The target was dihydrofolate reductase from bacteria, the enzyme that regenerates tetrahydrofolate for the synthesis of nucleotides. Its sequence, or possibly one domain of it, was:
MLSIIAALNENYVIGNENKLIWHISDDLKRFKKLTTGKTIIMGRKTFESLPGVLPNRKHIVITKNLNYSRENVSIVHSIDEIIELKDTTEENFIIGGGEIYRALIPYCSILYLTKVHSNQTGDAFFPKFDENDYSIIATEKHGDYDFVTFKRR

The binder was a helical miniprotein of 88 residues, and the starting design read:
MKLSKKDKKEMKKLVKKMVKEAKKGNVEGFVKAGMELLDLFEKHSDDEEALKKLRALVLKMKKYIVFHEPVKDEEIDKMAKEIIDVLN

Modelled complex:
């Protein structure tokens, strides 16, 4: 099965450009807890923003660059190879960026969202989605952000 | 614009504090010092590309600290050198 983990603000802004996201240590701790022992799936730019391969999880990078290679990273060149994982019993996590979220959100069963209470503008966005297509199965309220888990109906 | 010698000295002192907190695995102390560094840089410089690069480096170092228990001192020192290079 496919899941998304993302942090977005009230304008759907994602990524490192959101100053509030980077100081929320609980978001990274939640990401670590959810993904340990699992597969994380991302675009090339997202992988290159990481401090290397993260311990105790499998990495899949989606890129059109046929010559792209990294030690201990699985490379795929089409989202079709990722869509096949929607029917597996194991949970596989889409972690960005915006283009990857947009392409794969139709195939994701669960959205683990950090909703940051901010109207900051930015260059990268989470795809608009109809919340009525999902039921909310968990909410954890915090001062400057909420963790909200959506499950596809 | 070039930062003054005084501003660079103050910023490098904050980087030393970030390194100390990172080597202890203290994410909260690291973030506090990192935010002070970014605020001070933004106050004394109009170099938006350098500020963007500093934010990315501080966030990368935060991610390293969160995912690597224990941290490796040599990796912390390597990332700190990248930050210092932007300040020079």
């Amino acid at each position: 099965m496919l899941s998304i983990i993302a942090a977005l603000n009230e304008n759907y802004v994602i990524g490192n450009e959101n100053k509030l996201i980077w100081h929320i240590s609980d978001d990274l701790k939640r990401f670590k807890k959810l993904t340990t022992g699992k597969t994380i799936i991302m675009g090339r730019k997202t992988f290159e923003s990481l401090p290397g391969v993260l311990p105790n999880r499998k990495h899949i990078v989606i890129t059109k660059n046929l010559n792209y290679s990294r030690e201990n990273v699985s490379i795929v060149h089409s989202i079709d190879e990722i869509i096949e994982l929607k029917d597996t019993t194991e949970e596989n996590f889409i972690i960005g960026g915006g283009e990857i979220y947009r392409a794969l959100i139709p195939y994701c069963s669960i959205l683990y969202l950090t909703k940051v209470h901010s109207n900051q503008t930015g260059d990268a966005f989470f795809p608009k989605f109809d919340e009525n297509d999902y039921s909310i199965i968990a909410t954890e309220k915090h001062g400057d952000y909420d963790f909200v888990t959506f499950k596809r109906r | 614009m070039k930062l003054s010698k005084k501003d660079k000295k103050e910023m490098k002192k904050l980087v030393k504090k970030m390194v100390k907190e990172a080597k202890k695995g203290n994410v909260e102390g690291f973030v506090k010092a990192g935010m002070e560094l970014l605020d001070l840089f933004e106050k004394h410089s109009d170099d938006e590309e350098a500020l963007k690069k500093l934010r990315a480096l501080v966030l990368k170092m935060k991610k390293y600290i969160v995912f690597h228990e224990p941290v490796k001192d040599e990796e912390i020192d390597k990332m700190a050198k990248e930050i210092i290079d932007v300040l020079n």

In its modelled complex, the starting design laid its second and third helices against a largely nonpolar patch of the enzyme. On the target's side this patch comprised the loop around W22 and H23, the helix from S25 to K32, and the stretch from E48 through L50, P51, L54 and P55 to R57. From the binder's second helix, V31 touched H23, M35 lay against W22 and H23, L38 met W22, and E42 formed a salt bridge with K19. From its third helix, V58 and L59 flanked W22, and the side chain of K62 hydrogen-bonded to the backbone of W22. K60 lay along L50 and P51, K63 along L28 and P51, and Y64 on P51. V66 touched L28, while its backbone hydrogen-bonded to K32. F67 filled a pocket lined by F31, K32, L54 and R57. R55 sat near K19, a neighbor of like charge.

Structures and outcomes alike were computed, the effects on binding being predicted from interfaces that a model had generated; nothing was measured, and whether any of these designs binds is unknown. Each round changed one or two residues of the running best, and a change was kept only if it was predicted to improve binding.

The first round combined two mutations on the third helix, K to H at position 60 and Y to L at position 64. Predicted binding of the target by this binder after the pair deteriorated by a large margin, and the starting design remained the running best. K60 had lain along L50 and P51, and Y64 had covered P51; neither replacement settled into a clear position in the model. Leucine is nonpolar but lacks tyrosine's flat ring, which often stacks well on proline, and that may have mattered here. The two changes came together, so the loss cannot be assigned to either.

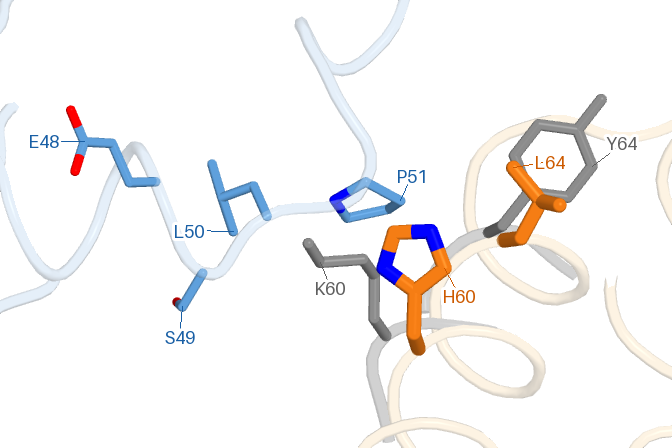
K60H and Y64L near E48, S49, L50 and P51 of the target, with the old side chains in gray, the new ones in orange and the target's residues in blue. These views use one predicted model apiece and draw its polar contacts as dashes; the text counts only contacts that most of the models share.

The second round made V to H at position 31, on the second helix. This mutation within the binding region of the binder was predicted to have a neutral influence on binding to the target, and it was not carried forward. V31 had touched H23. H31 kept that contact and added one with W22, while K62 of the binder gained a hydrogen bond to S25. Histidine can lie against an aromatic neighbor much as valine can, though it is more polar, so the gains and costs may have balanced.

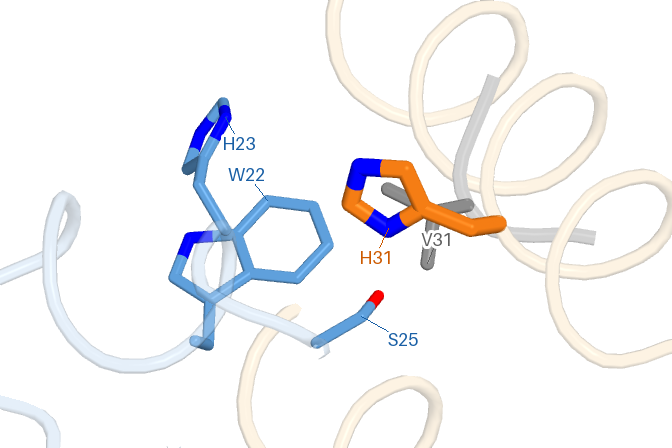
V31H near W22, H23 and S25 of the target.

The third round paired V to K at position 66 with F to G at position 67, near the end of the third helix. The pair vs. the running best: much weaker, by prediction, and the starting design stood. V66 had touched L28 and held K32 through its backbone, while F67 had filled the pocket formed by F31, K32, L54 and R57. The model gave no dependable placement for either new residue. Glycine has no side chain with which to replace the phenylalanine ring, a likely part of the loss, but the share due to K66 cannot be separated.

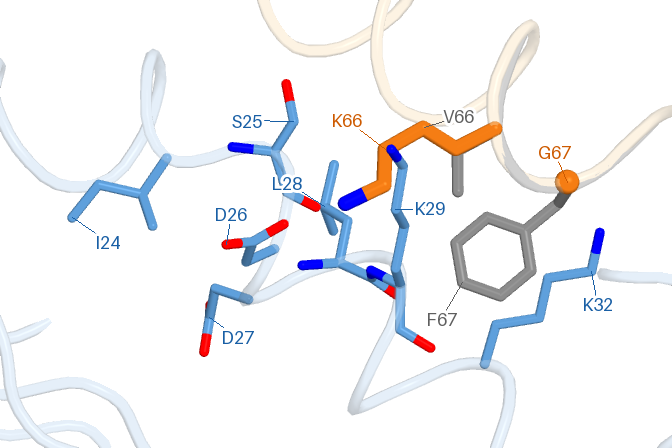
V66K and F67G, laid onto the earlier design's pose, near L28, K29 and K32 of the target.

The fourth round changed position 67 alone, F to D. Predicted binding of the target by this binder after the mutation deteriorated greatly, and the mutation was dropped. The aromatic ring of F67 had rested among F31, K32, L54 and R57; D67 had no reliable position there. Aspartate could in principle attract K32 and R57, yet it is small and charged, and it probably could not make up for the nonpolar surface that was lost. With nothing else altered, this result belonged to position 67.

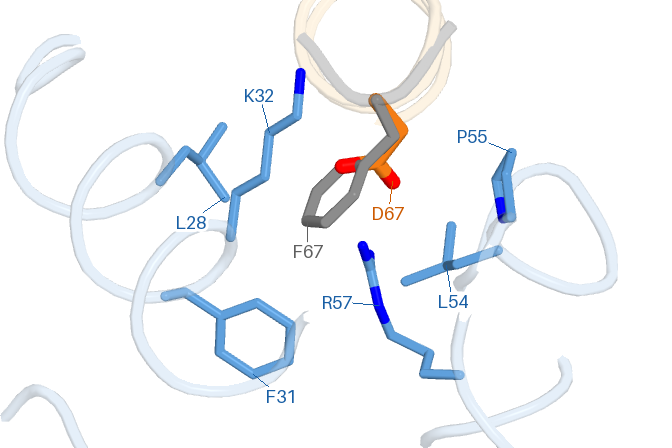
F67D, laid onto the earlier design's pose, near F31, K32, L54 and R57 of the target.

The fifth round joined R to K at position 55 with K to Q at position 60, both on the third helix. Together, these mutations within the binding region of the binder were predicted to disfavor binding to the target, a plain loss rather than a drastic one, and the running best was unchanged. R55 had been close to K19, and lysine kept the same positive charge there. K60 had lain along L50 and P51, and glutamine gave up its charge. Neither new side chain was placed with assurance, so the contacts do not show which change did the harm.

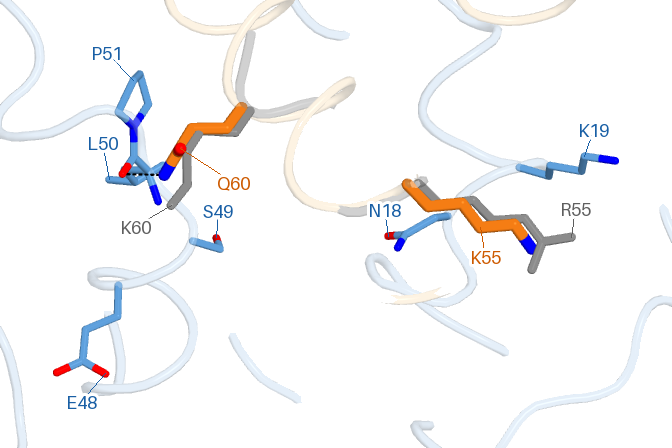
R55K and K60Q near K19, E48, L50 and P51 of the target.

The sixth round combined Y to R at position 64 with F to Y at position 67. The double mutant vs. the running best: far weaker, as modelled, so neither change was kept. Y64 had covered P51, and F67 had occupied the pocket by F31, K32, L54 and R57. Both replacements were left without a trustworthy position. Tyrosine differs from phenylalanine only by a hydroxyl group, which may be poorly accommodated in a nonpolar pocket, but R64 changed at the same time and could equally have been responsible.

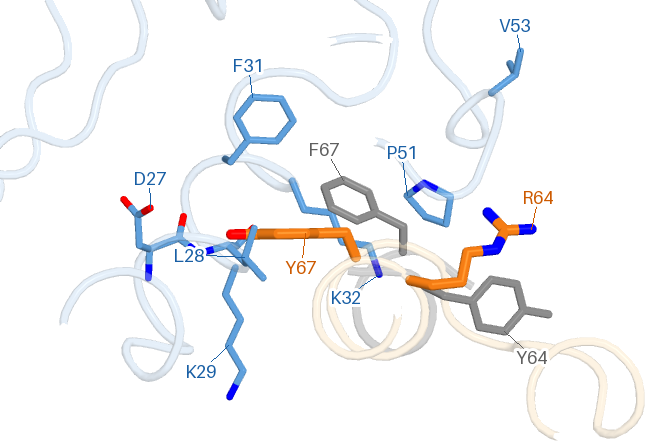
Y64R and F67Y, laid onto the earlier design's pose, near F31, K32 and P51 of the target.

The seventh round made M to K at position 35, in the middle of the second helix. Predicted binding of the target by this binder after this mutation remained comparable, and methionine was retained. M35 had lain against both W22 and H23, whereas K35 kept only W22. The long carbon chain of lysine can cover an aromatic ring much as methionine does, which may be why the loss of H23 cost so little.

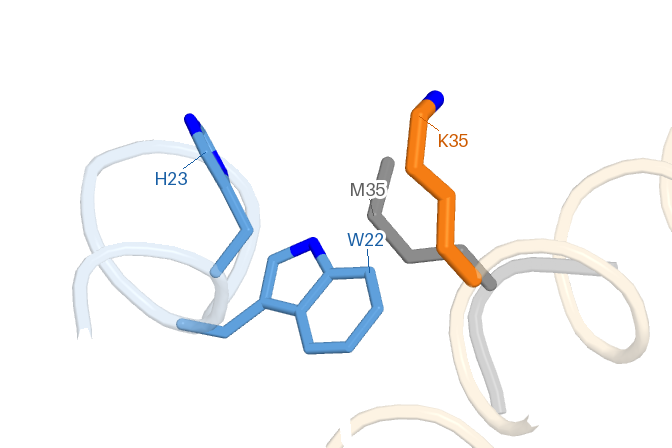
M35K near W22 and H23 of the target.

The eighth round made L to M at position 51 and K to I at position 63, both on the third helix. Together, these mutations were predicted to favor binding to the target strongly, and both were carried forward into a new running best. Residue 51 had no steady contact with the target before or after. At position 63, lysine had touched L28 and P51; isoleucine kept both and added L50. A nonpolar side chain plausibly suits these nonpolar neighbors better than a charged one. Still, the mutations arrived together, so the gain cannot be credited to I63 alone.

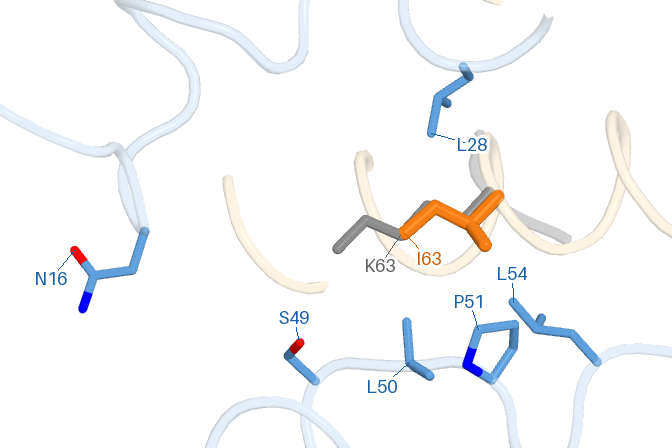
K63I near L28, L50 and P51 of the target.

The ninth round, built on that design, paired M to N at position 35 with F to W at position 67. The pair vs. the running best: much weaker in the prediction, and it was rejected. M35 now touched only H23, and N35 exchanged that contact for a hydrogen bond to the same residue. W67 kept F31, K32, L54 and R57 and also reached P55. Elsewhere, the salt bridge between the binder's E28 and the target's K29 disappeared. More contact at position 67 therefore did not bring a better result; tryptophan's bulk may have strained the pocket, though the part played by N35 remains open.

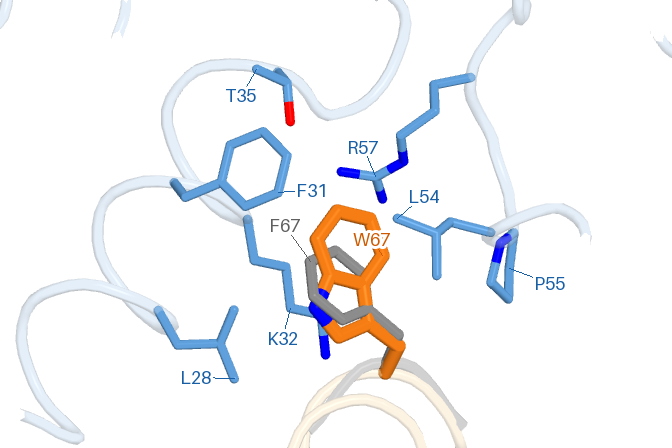
F67W near F31, K32, L54, P55 and R57 of the target.

The tenth round returned to position 67 with F to V alone. Predicted binding of the target by this binder after the mutation deteriorated sharply, and phenylalanine stayed. V67 still met L54 and R57 and gained P55, but it lost F31 and K32. K52 of the binder picked up a contact with E17, which did not rescue the design. Valine is nonpolar but much smaller than phenylalanine and has no ring, so it probably left the pocket underfilled.

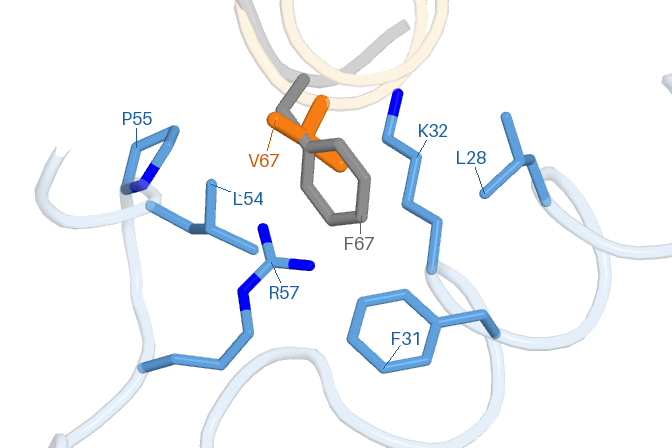
F67V near F31, K32, L54, P55 and R57 of the target.

The eleventh round made K to Y at position 60. This mutation within the binding region of the binder was predicted to disfavor binding to the target by a wide margin, and lysine was retained. In the running best K60 touched S49, L50 and P51; Y60 held L50 and P51 but let go of S49. Tyrosine also lacks lysine's positive charge, which may be useful close to E48. That one lost contact seems too little to explain so large a drop.

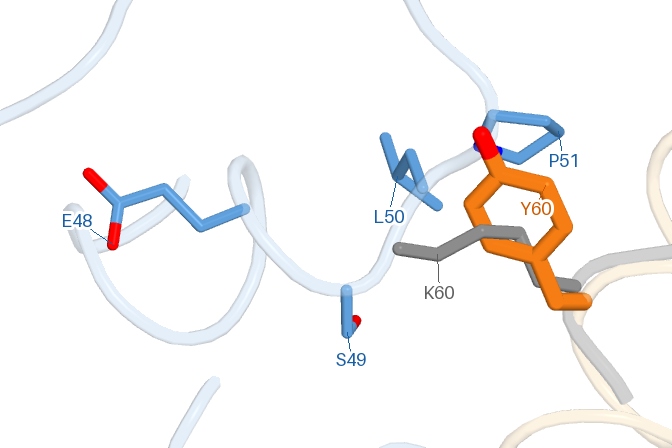
K60Y near E48, S49, L50 and P51 of the target.

The twelfth round made I to L at position 63. The mutation vs. the running best: far weaker, according to the model, and isoleucine was kept. I63 had touched L28, L50 and P51; L63 lost L50, and the salt bridge between the binder's E28 and the target's K29 was gone as well. Leucine and isoleucine are equally large and nonpolar but branch at different points, so the fit of the side chain, rather than its greasiness, was the likelier problem.

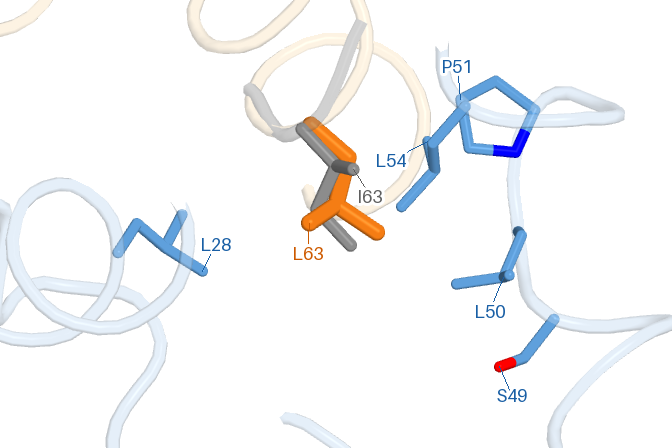
I63L near L28, L50 and P51 of the target.

The thirteenth round made Y to E at position 64. Predicted binding of the target by this binder after this mutation deteriorated heavily, and tyrosine remained. Y64 had covered P51, while E64 made no lasting contact with the target. The disturbance spread: K60 lost L50, K62 lost its packing against S25, and I63 lost L28. New contacts from V27 to S25 and K29, and from V66 to K32, did not compensate. A charged, ringless side chain is probably a poor partner for proline.

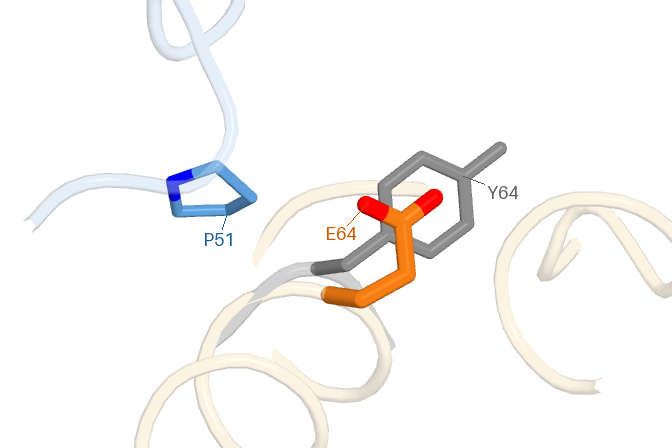
Y64E near P51 of the target.

The fourteenth round made R to A at position 55. This mutation was predicted to have a neutral influence on binding to the target, and it was not adopted. R55 had touched N18 while lying near the like-charged K19; A55 reached neither. Losing a contact and relieving a repulsion may simply have cancelled out.

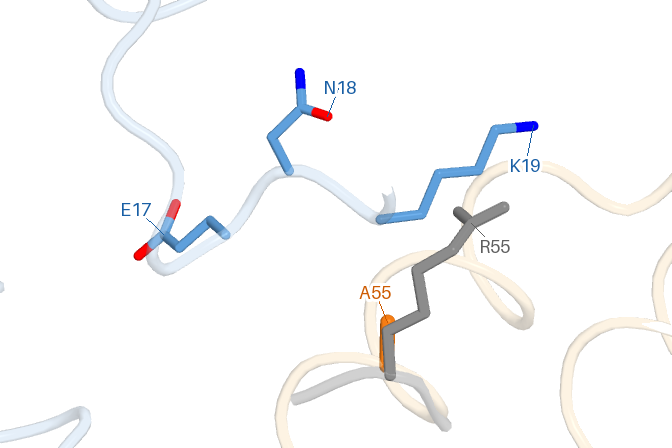
R55A near E17, N18 and K19 of the target.

The fifteenth round paired L to Q at position 54 with I to V at position 63. The pair vs. the running best: equivalent, by prediction, so the running best stood. Residue 54 had no steady contact with the target in either form. V63 kept L28 and P51 but lost L50. Elsewhere in the binder, K52 met E17 and L59 met N18, while E48 came near the like-charged E17. Valine branches at the same point as isoleucine and is only slightly smaller, which may explain why it was tolerated.

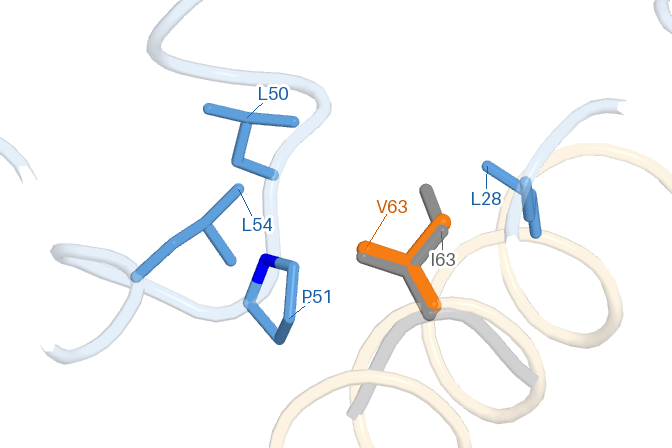
I63V near L28, L50 and P51 of the target.

The sixteenth round made M to S at position 35. Predicted binding of the target by this binder after the mutation improved, a clear gain, and serine was carried forward. M35 had touched H23; S35 instead formed a hydrogen bond to W22. Around it, F30 came to lie on W22, L59 touched N18, and K62 gained a hydrogen bond to S25, although the salt bridge from E28 to K29 was lost. The smaller, polar serine may have let the helix and W22 meet more favorably.

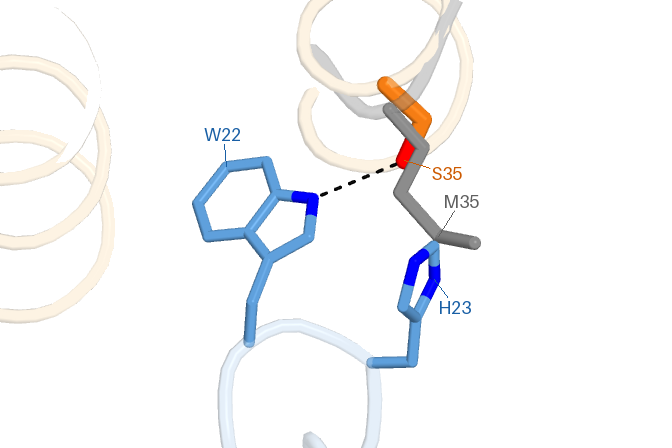
M35S near W22 and H23 of the target.

That last design was the best overall. It carried L51M, K63I and M35S, and its binding was predicted to be far better than that of the starting design. Its sequence was:
MKLSKKDKKEMKKLVKKMVKEAKKGNVEGFVKAGSELLDLFEKHSDDEEAMKKLRALVLKMKIYIVFHEPVKDEEIDKMAKEIIDVLN

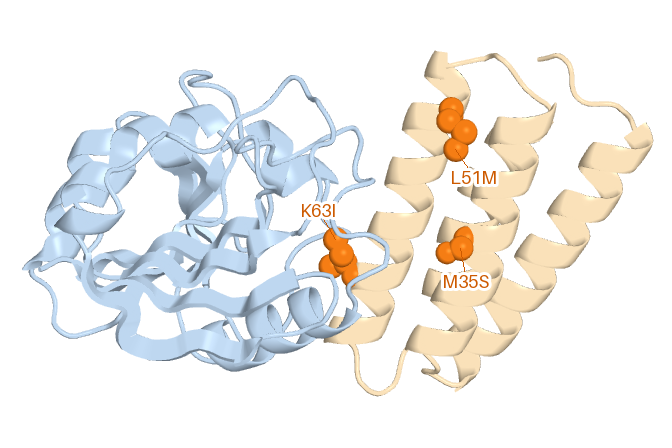
The whole final complex, with the target in pale blue, the binder in pale orange and the side chains that differ from the start as orange spheres.

Taken together, the predictions favored a binder that presents a mostly nonpolar face to this target, with a few well-placed polar groups. Position 67 was the most exacting. It wanted phenylalanine: aspartate and valine each failed alone, and glycine, tyrosine and tryptophan failed in company with other changes. Position 64 wanted tyrosine over P51; glutamate failed alone, and leucine and arginine failed in pairs. Position 63 favored a nonpolar side chain branched close to the backbone. Isoleucine served well, valine appeared tolerable, and leucine did not, though the original gain over lysine was shared with L51M. Lysine was best kept at position 60, since tyrosine failed alone and histidine and glutamine appeared only in losing pairs.

W22 was met by several binder residues, among them V58, L59 and K62. Opposite it, position 35 was more forgiving: lysine matched methionine in the starting design, serine improved on methionine in the later one, and asparagine was never tested alone. Position 31 accepted histidine, and position 55 did not need its arginine. What the predictions advise against is charge or missing bulk in the pocket for F67, loss of the ring over P51, and the assumption that more contacts, or merely similar greasiness, will make a better binder.